Nanobody design against topoisomerase 6 subunit A

The target was subunit A of a type 2 DNA topoisomerase 6 from Methanomicrobia, possibly a single domain of it. The site was a largely helical, acid-rich surface, and the binder was a 114-residue nanobody.

Target sequence: MNEELGIPVAVFTDGDPWSYRIYASVAYGAIKSAHLSEFMATPAAKFLGLQPSDIVEYELSTDKLTEQDIGALRSELSDPRFESEYWKEQIQLQLDIGKKAEQQAFAGKGLDFVTEVYLPNRLKEMGMI

Starting nanobody: QVQLQESGGGLVQAGGSLRLSCAASGSTSDIRYMGWYRQAPGKQREFVAISNRDNGDYAGSVKGRFTISRDNAKNTVYLQMNSLEPEDTAVYYCNVRVRRRGYWGQGTQVTVSA

Co-folded model of the target and the binder:
Amino acid sequence: MNEELGIPVAVFTDGDPWSYRIYASVAYGAIKSAHLSEFMATPAAKFLGLQPSDIVEYELSTDKLTEQDIGALRSELSDPRFESEYWKEQIQLQLDIGKKAEQQAFAGKGLDFVTEVYLPNRLKEMGMI
Amino acid sequence: QVQLQESGGGLVQAGGSLRLSCAASGSTSDIRYMGWYRQAPGKQREFVAISNRDNGDYAGSVKGRFTISRDNAKNTVYLQMNSLEPEDTAVYYCNVRVRRRGYWGQGTQVTVSA
């Protein structure tokens, strides 16, 4: 298992509030147990994307946030798993622009953009390679 | 470290135009986006517009009246504000993201008189 071998876990999801909760479950476990780890814990996984700012940076194809999406994002602003300045800024940006994107939105960048440009650059930015 | 310098605010009559500028200096070699927010007296800061290197997006209340643009060689973002209304009165703040960090300017006052 990754924890026993010390191999880092990286997560790449869609850019919507449901997907961020999936990341949080991988990184921190269920919300009921998050308060025990929020004080000291380093997350068990790194979030590579799709981050809300990618929508702006790459002009990704999007859908509008639904009312349920907006409610979920607002709840995440109060969730200790998303209390970092990174997550506060990304979640607020998504509320500001009112848009969400799926990973398939990168298709307009060409066949190899995600694997040859996007992910390697994200990994370098995060000090993982 | 990134420093932001806003300019171009002032007093204008309703229906008039202003152009705001924000120049980013310092460690600016990876600006992901630049944008504008505003804060009216007694209200929370609200989104106005945001731009990547080429294109912008807008809050609904300003769409069609405001245009965001960038001079990428100077790391400068502009906000052209046309058909100004008294409700556009606010302090306008520049916001710039460099890699994973966001930076804010100190703001420039825009006042639109009836």
């Amino acid at each position: 298992m990754n924890e026993e071998l010390g191999i880092p876990v990286a997560v790449f999801t869609d850019g919507d509030p449901w997907s961020y909760r999936i990341y949080a479950s991988v990184a921190y476990g269920a919300i009921k147990s998050a308060h025990l780890s929020e004080f000291m814990a380093t997350p068990a996984a790194k979030f590579l994307g799709l981050q809300p700012s990618d929508i702006v940076e790459y002009e990704l194809s999007t859908d509008k946030l639904t009312e349920q999406d907006i409610g979920a994002l607002r709840s995440e602003l109060s969730d200790p798993r998303f209390e970092s300045e990174y997550w506060k800024e990304q979640i607020q940006l998504q509320l500001d622009i009112g848009k969400k994107a799926e990973q398939q939105a990168f298709a307009g960048k060409g066949l190899d953009f995600v694997t040859e440009v996007y992910l390697p650059n994200r990994l370098k930015e995060m000090g993982m390679i | 470290q990134v420093q932001l310098q806003e300019s171009g605010g002032g007093l204008v009559q309703a229906g008039g135009s202003l152009r705001l500028s924000c120049a980013a200096s310092g460690s600016t070699s990876d600006i992901r986006y630049m944008g504008w927010y505003r804060q009216a007296p007694g209200k929370q800061r609200e989104f106005v517009a945001i731009s990547n290197r080429d294109n912008g997006d807008y809050a609904g209340s300003v769409k069609g009246r405001f245009t965001i643009s960038r001079d990428n060689a100077k790391n400068t973002v502009y906000l052209q504000m046309n058909s100004l209304e008294p409700e556009d009165t606010a302090v306008y703040y520049c916001n710039v993201r460099v890699r994973r960090r966001g930076y804010w300017g100190q703001g420039t006052q825009v006042t639109v008189s009836a």

Numbering runs sequentially along each chain, not by an antibody scheme. All structures and binding effects here were computed, not measured. Each step mutated the parent, the best design up to that point, and was compared with it.

With I50D and D54S, the parent remained by far the better predicted binder. Ile50 in CDR2 had rested against target Val56, while binder Asp54 had no steady partner. The variant found no reliable pose, plausibly because a charge suited that nonpolar spot poorly.

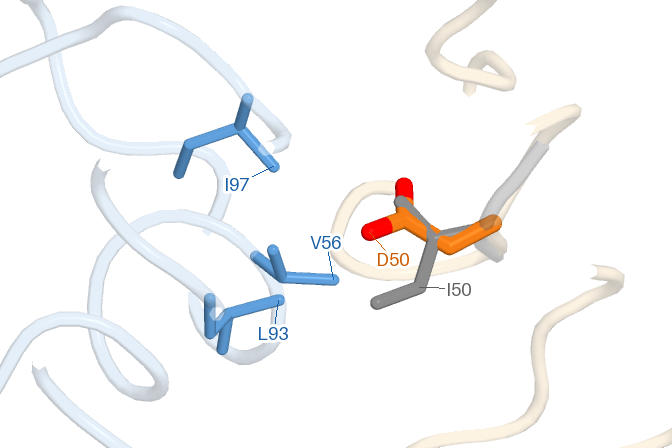
I50D overlaid on the parent's pose near target Val56, Leu93 and Ile97, with the old side chain gray, the new one orange and target residues blue. These views use one predicted model apiece and draw its polar contacts as dashes; only those that persist from model to model count as bonds in the text.

I50N alone was predicted to be strongly affinity-reducing. It too could not be placed with confidence, suggesting that even a neutral polar group was a poor substitute for isoleucine against target Val56.

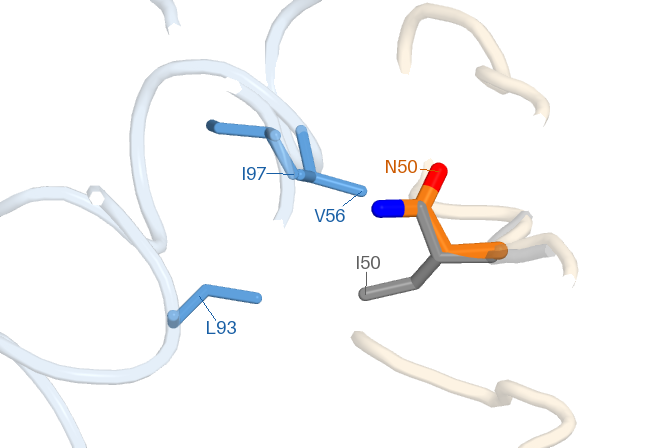
I50N on the parent's pose, near target Val56, Leu93 and Ile97.

Y33F with R99S gave a predicted affinity loss. Tyr33 in CDR1 had lain against target Ser53 and Leu93, and Arg99 in CDR3 had only grazed target Glu125. No dependable pose emerged, and the two mutations' effects could not be separated.

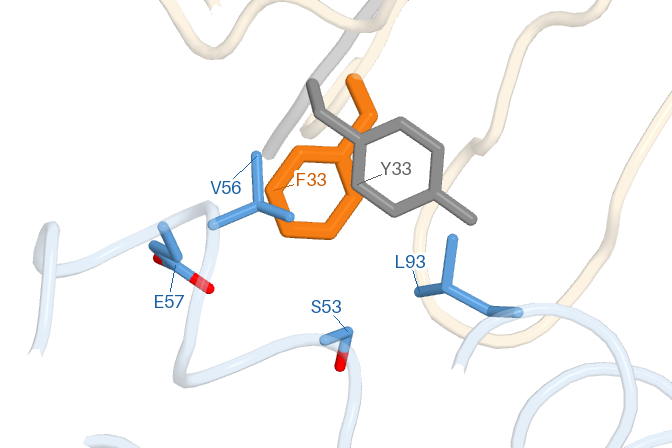
Y33F with target Ser53, Val56, Glu57 and Leu93.

G56P with R100M strengthened the modelled interaction and became the parent. Arg100 in CDR3 had touched target Tyr86 but sat near the like charge of target Arg122. Met100 packed against target Glu125 and Met126 instead, probably relieving that repulsion. Binder position 56 had no steady contact either way, though proline may have stiffened CDR2, where Asp54 and Asn55 gained backbone hydrogen bonds to target Glu59 as Asn52 lost its bond there. Neither mutation was tested alone.

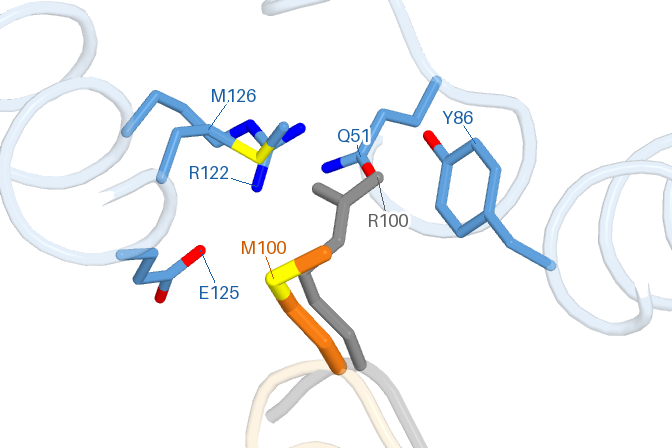
R100M with target Tyr86, Arg122, Glu125 and Met126.

Y33V modified CDR1, and predicted affinity fell sharply. Tyr33 had been covering target Ser53 and Val56, and the variant had no convincing pose. Valine was perhaps too short to replace the ring.

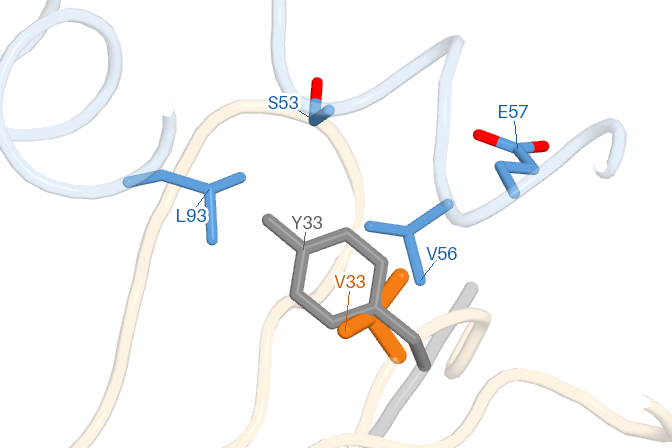
Y33V with target Ser53, Val56, Glu57 and Leu93.

Under I50N, tried on this newer parent, the modelled interface became much weaker. Removing the isoleucine from target Val56 again left the placement uncertain, so the parent's other changes had not made a polar residue tolerable there.

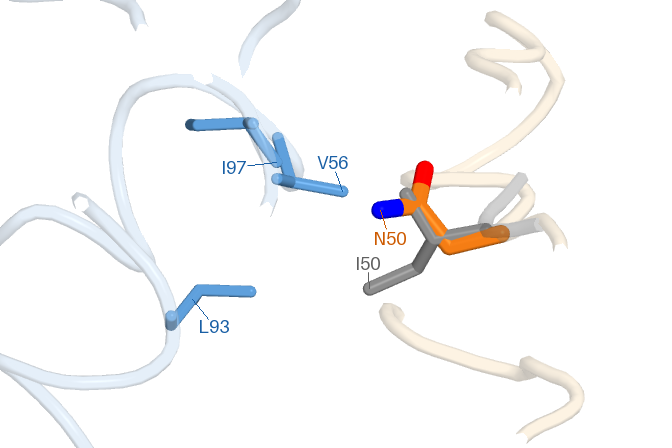
I50N overlaid on the parent's pose beside target Val56, Leu93 and Ile97.

Against R32L with N52R, the parent was predicted to bind far better. Arg32 in CDR1 had formed salt bridges with target Glu57 and Glu125, and Asn52 in CDR2 had hydrogen-bonded to the Glu57 backbone. No reliable pose remained. Leucine could not pair with the acids, and arginine may have crowded position 52.

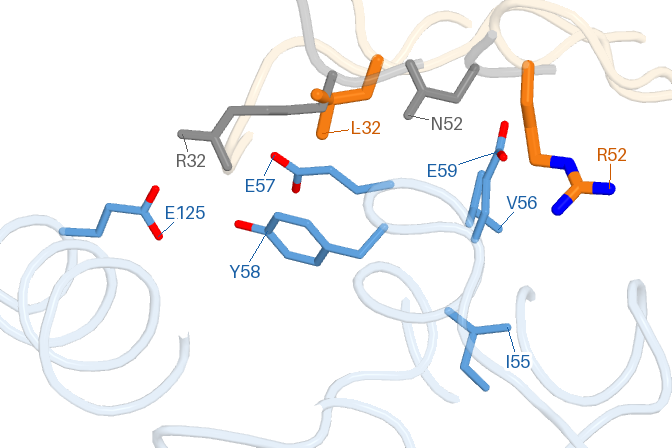
R32L and N52R with target Val56, Glu57, Glu59 and Glu125.

R32K with G102Y came out as strongly affinity-reducing in the prediction, with no settled pose. Lysine kept the charge of binder Arg32 but may have lacked the reach to span target Glu57 and Glu125. Tyrosine also added bulk where Gly102 in CDR3 had just brushed target Glu89, so either could have been responsible.

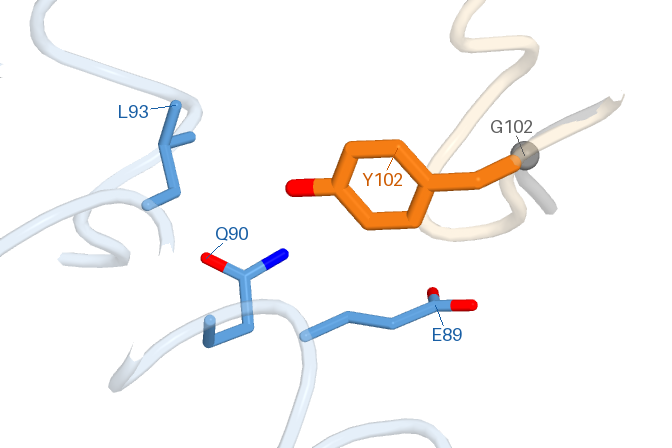
G102Y on the parent's pose, near target Glu89, Gln90 and Leu93.

R53K brought a predicted affinity gain and was carried forward. Arg53 in CDR2 had sat close to target Lys109, a like charge. Lys53 lost that proximity and made a backbone hydrogen bond to target Glu59. The shorter side chain seemingly avoided repulsion while staying positive beside an acidic patch.

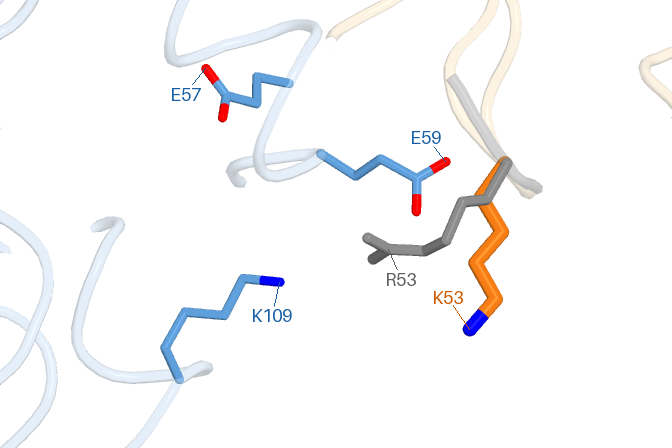
R53K with target Glu57, Glu59 and Lys109.

R32D with K53F greatly weakened the predicted interaction. The variant could not be placed reliably, leaving no clear counterpart to the Arg32 salt bridges or the Lys53 backbone bond. Asp32 would have faced target Glu57 and Glu125 with their own charge, a likely penalty, though the phenylalanine may have contributed.

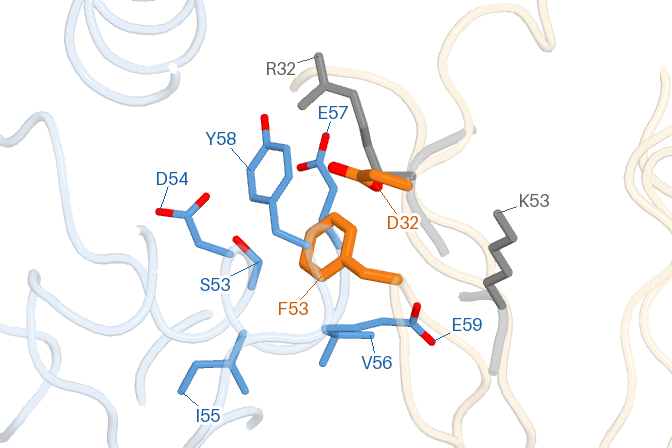
R32D and K53F on the parent's pose, near target Val56, Glu57 and Glu59.

I50L and D57K altered CDR2, and expected affinity dropped steeply. Binder Asp57 had packed against target Ile97 and formed a salt bridge with target Lys99, which a lysine would be expected to repel. Without a trustworthy pose or a separate test, the fit of Leu50 against target Val56 remained unknown.

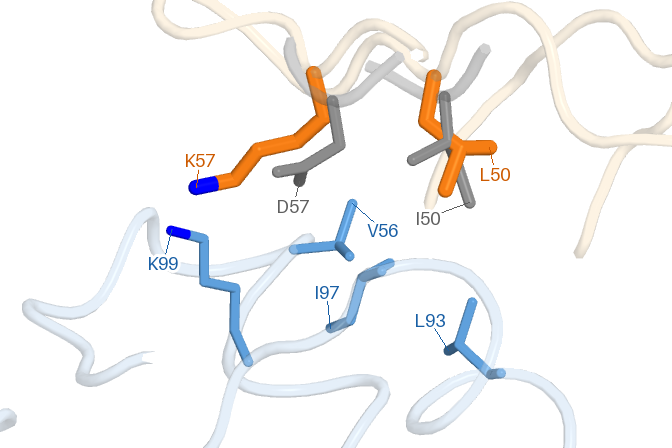
I50L and D57K with target Val56, Leu93, Ile97 and Lys99.

Under D54N, the modelled interface was neither clearly stronger nor weaker, and the parent was kept. Asn54 retained the backbone hydrogen bond to target Glu59 and removed the like charge beside it, but binder Asn55 lost its packing on Glu59. These effects may have cancelled.

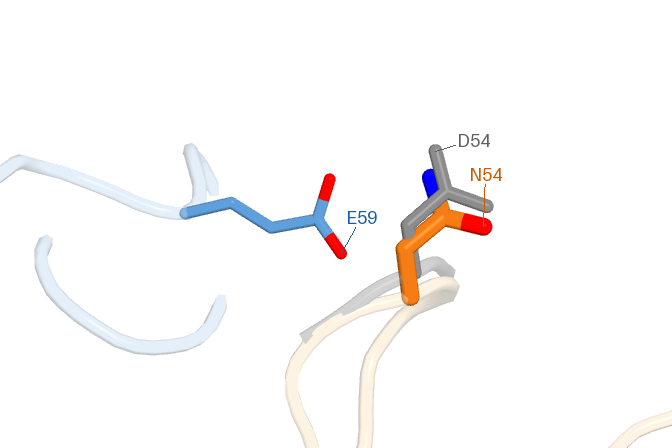
D54N with target Glu59.

N52S with K53R left the parent the better predicted binder. Ser52 kept the hydrogen bond to the backbone of target Glu57 and added packing on target Val56. Arg53 kept the backbone bond to target Glu59 but again approached target Lys109, which made it the likelier cause.

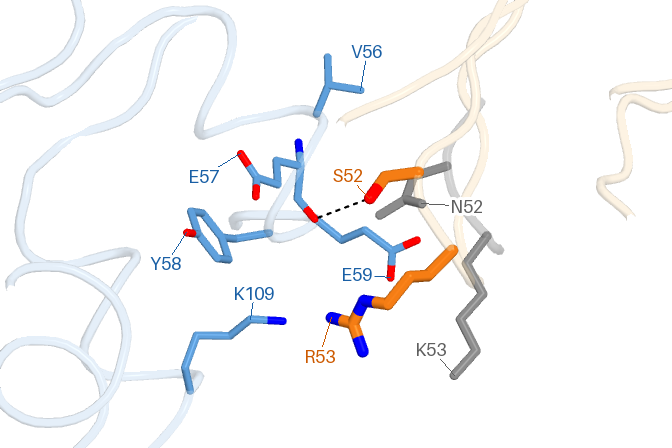
N52S and K53R with target Val56, Glu57, Glu59 and Lys109.

N52A with G102S was predicted to be affinity-enhancing and became the parent. Ala52 gave up the hydrogen bond to the target Glu57 backbone and packed against Val56 and Glu57. Ser102 hydrogen-bonded to target Glu89, where glycine had made no steady contact. The pose shifted: binder Tyr33 left target Val56 and bonded to Gln90, binder Ile50 reached target Leu93, and binder Arg32 moved its packing from Glu57 to Glu125. Small side chains may have allowed a better seating, but the credit belonged to the pair.

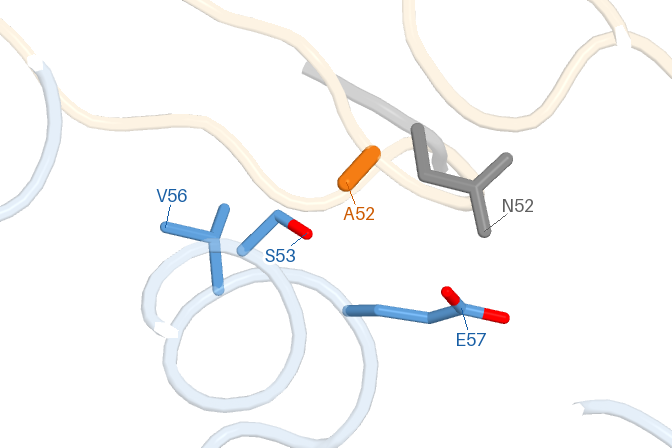
N52A with target Ser53, Val56 and Glu57, the old binder overlaid on the new pose.

K53R with R99E produced a large predicted affinity loss. Arg53 kept lysine's packing on target Glu57 and even added a salt bridge. Binder Arg99, however, had been lying against target Glu125, and Glu99 hardly reached it. Repulsion between the acids was a plausible cause, although binder Asn55 also lost its packing on target Val56.

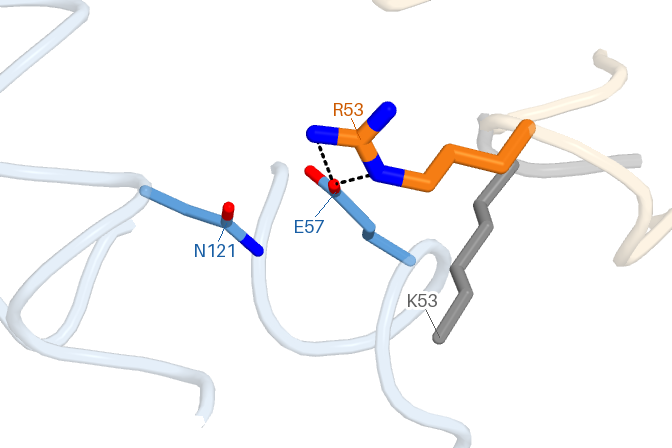
K53R with target Glu57 and Asn121.

R32K with A52V markedly weakened the modelled interaction. Lys32 kept the salt bridge to target Glu57 but lost arginine's hold on Glu125. Val52 touched target Val56 and Glu57 as alanine had, yet binder Ile50 and Asn55 lost contacts with Val56, and binder Met100 left Glu125. Shorter reach at 32 and extra bulk at 52 could both have mattered.

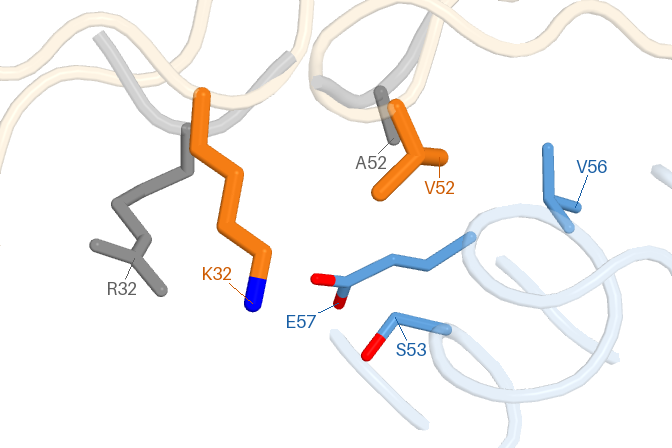
R32K and A52V with target Ser53, Val56 and Glu57, the old binder overlaid on the new pose.

Y33F removed a single hydroxyl from the binder, and predicted affinity fell a long way. Phe33 packed against target Ser53, Val56 and Glu57 but could not make tyrosine's hydrogen bonds to target Glu89 and Gln90. Binder Arg32, Asn55 and Met100 also lost some packing, suggesting that the hydroxyl had helped anchor this pose.

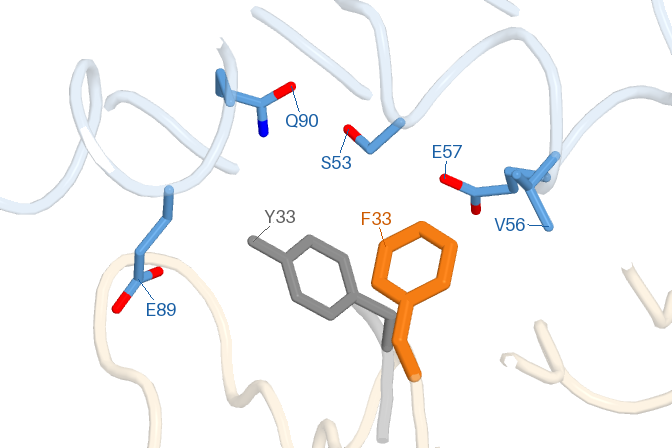
Y33F with target Ser53, Val56, Glu57, Glu89 and Gln90.

The best design carried N52A, R53K, G56P, R100M and G102S. It had a confidently modelled interface and was predicted to bind far better than the starting nanobody.

Final sequence: QVQLQESGGGLVQAGGSLRLSCAASGSTSDIRYMGWYRQAPGKQREFVAISAKDNPDYAGSVKGRFTISRDNAKNTVYLQMNSLEPEDTAVYYCNVRVRMRSYWGQGTQVTVSA

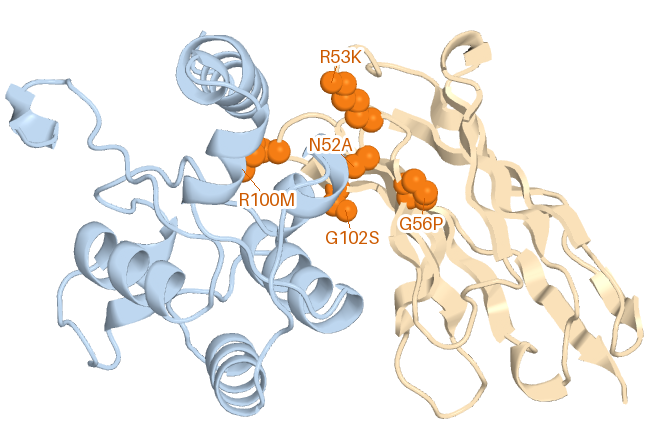
The final complex, with the target pale blue, the binder pale orange and the side chains changed from the start as orange spheres.

Overall, the predictions favored a binder with arginine at 32 spanning target Glu57 and Glu125, tyrosine at 33 bonding to target Glu89 and Gln90, and nonpolar isoleucine at 50 against target Val56 and Leu93. Around these, they favored lysine at 53 and, on evidence from paired mutations, alanine at 52, proline at 56, aspartate at 57 facing target Lys99, arginine at 99 beside target Glu125, methionine at 100 against target Tyr86 and Met126, and serine at 102 bonding to target Glu89. Binder Phe47 on target Asp96 and Ile97, Asn55 on the target Val56 and Glu57 backbone, and Arg97 paired with target Glu89 also carried the interface but were never varied. The predictions disfavored polar residues at 50, loss of the hydroxyl at 33 and, less certainly, bulk at 52 or 102, acids facing target Glu57 or Glu125, and positive charges close to target Lys99, Lys109 or Arg122.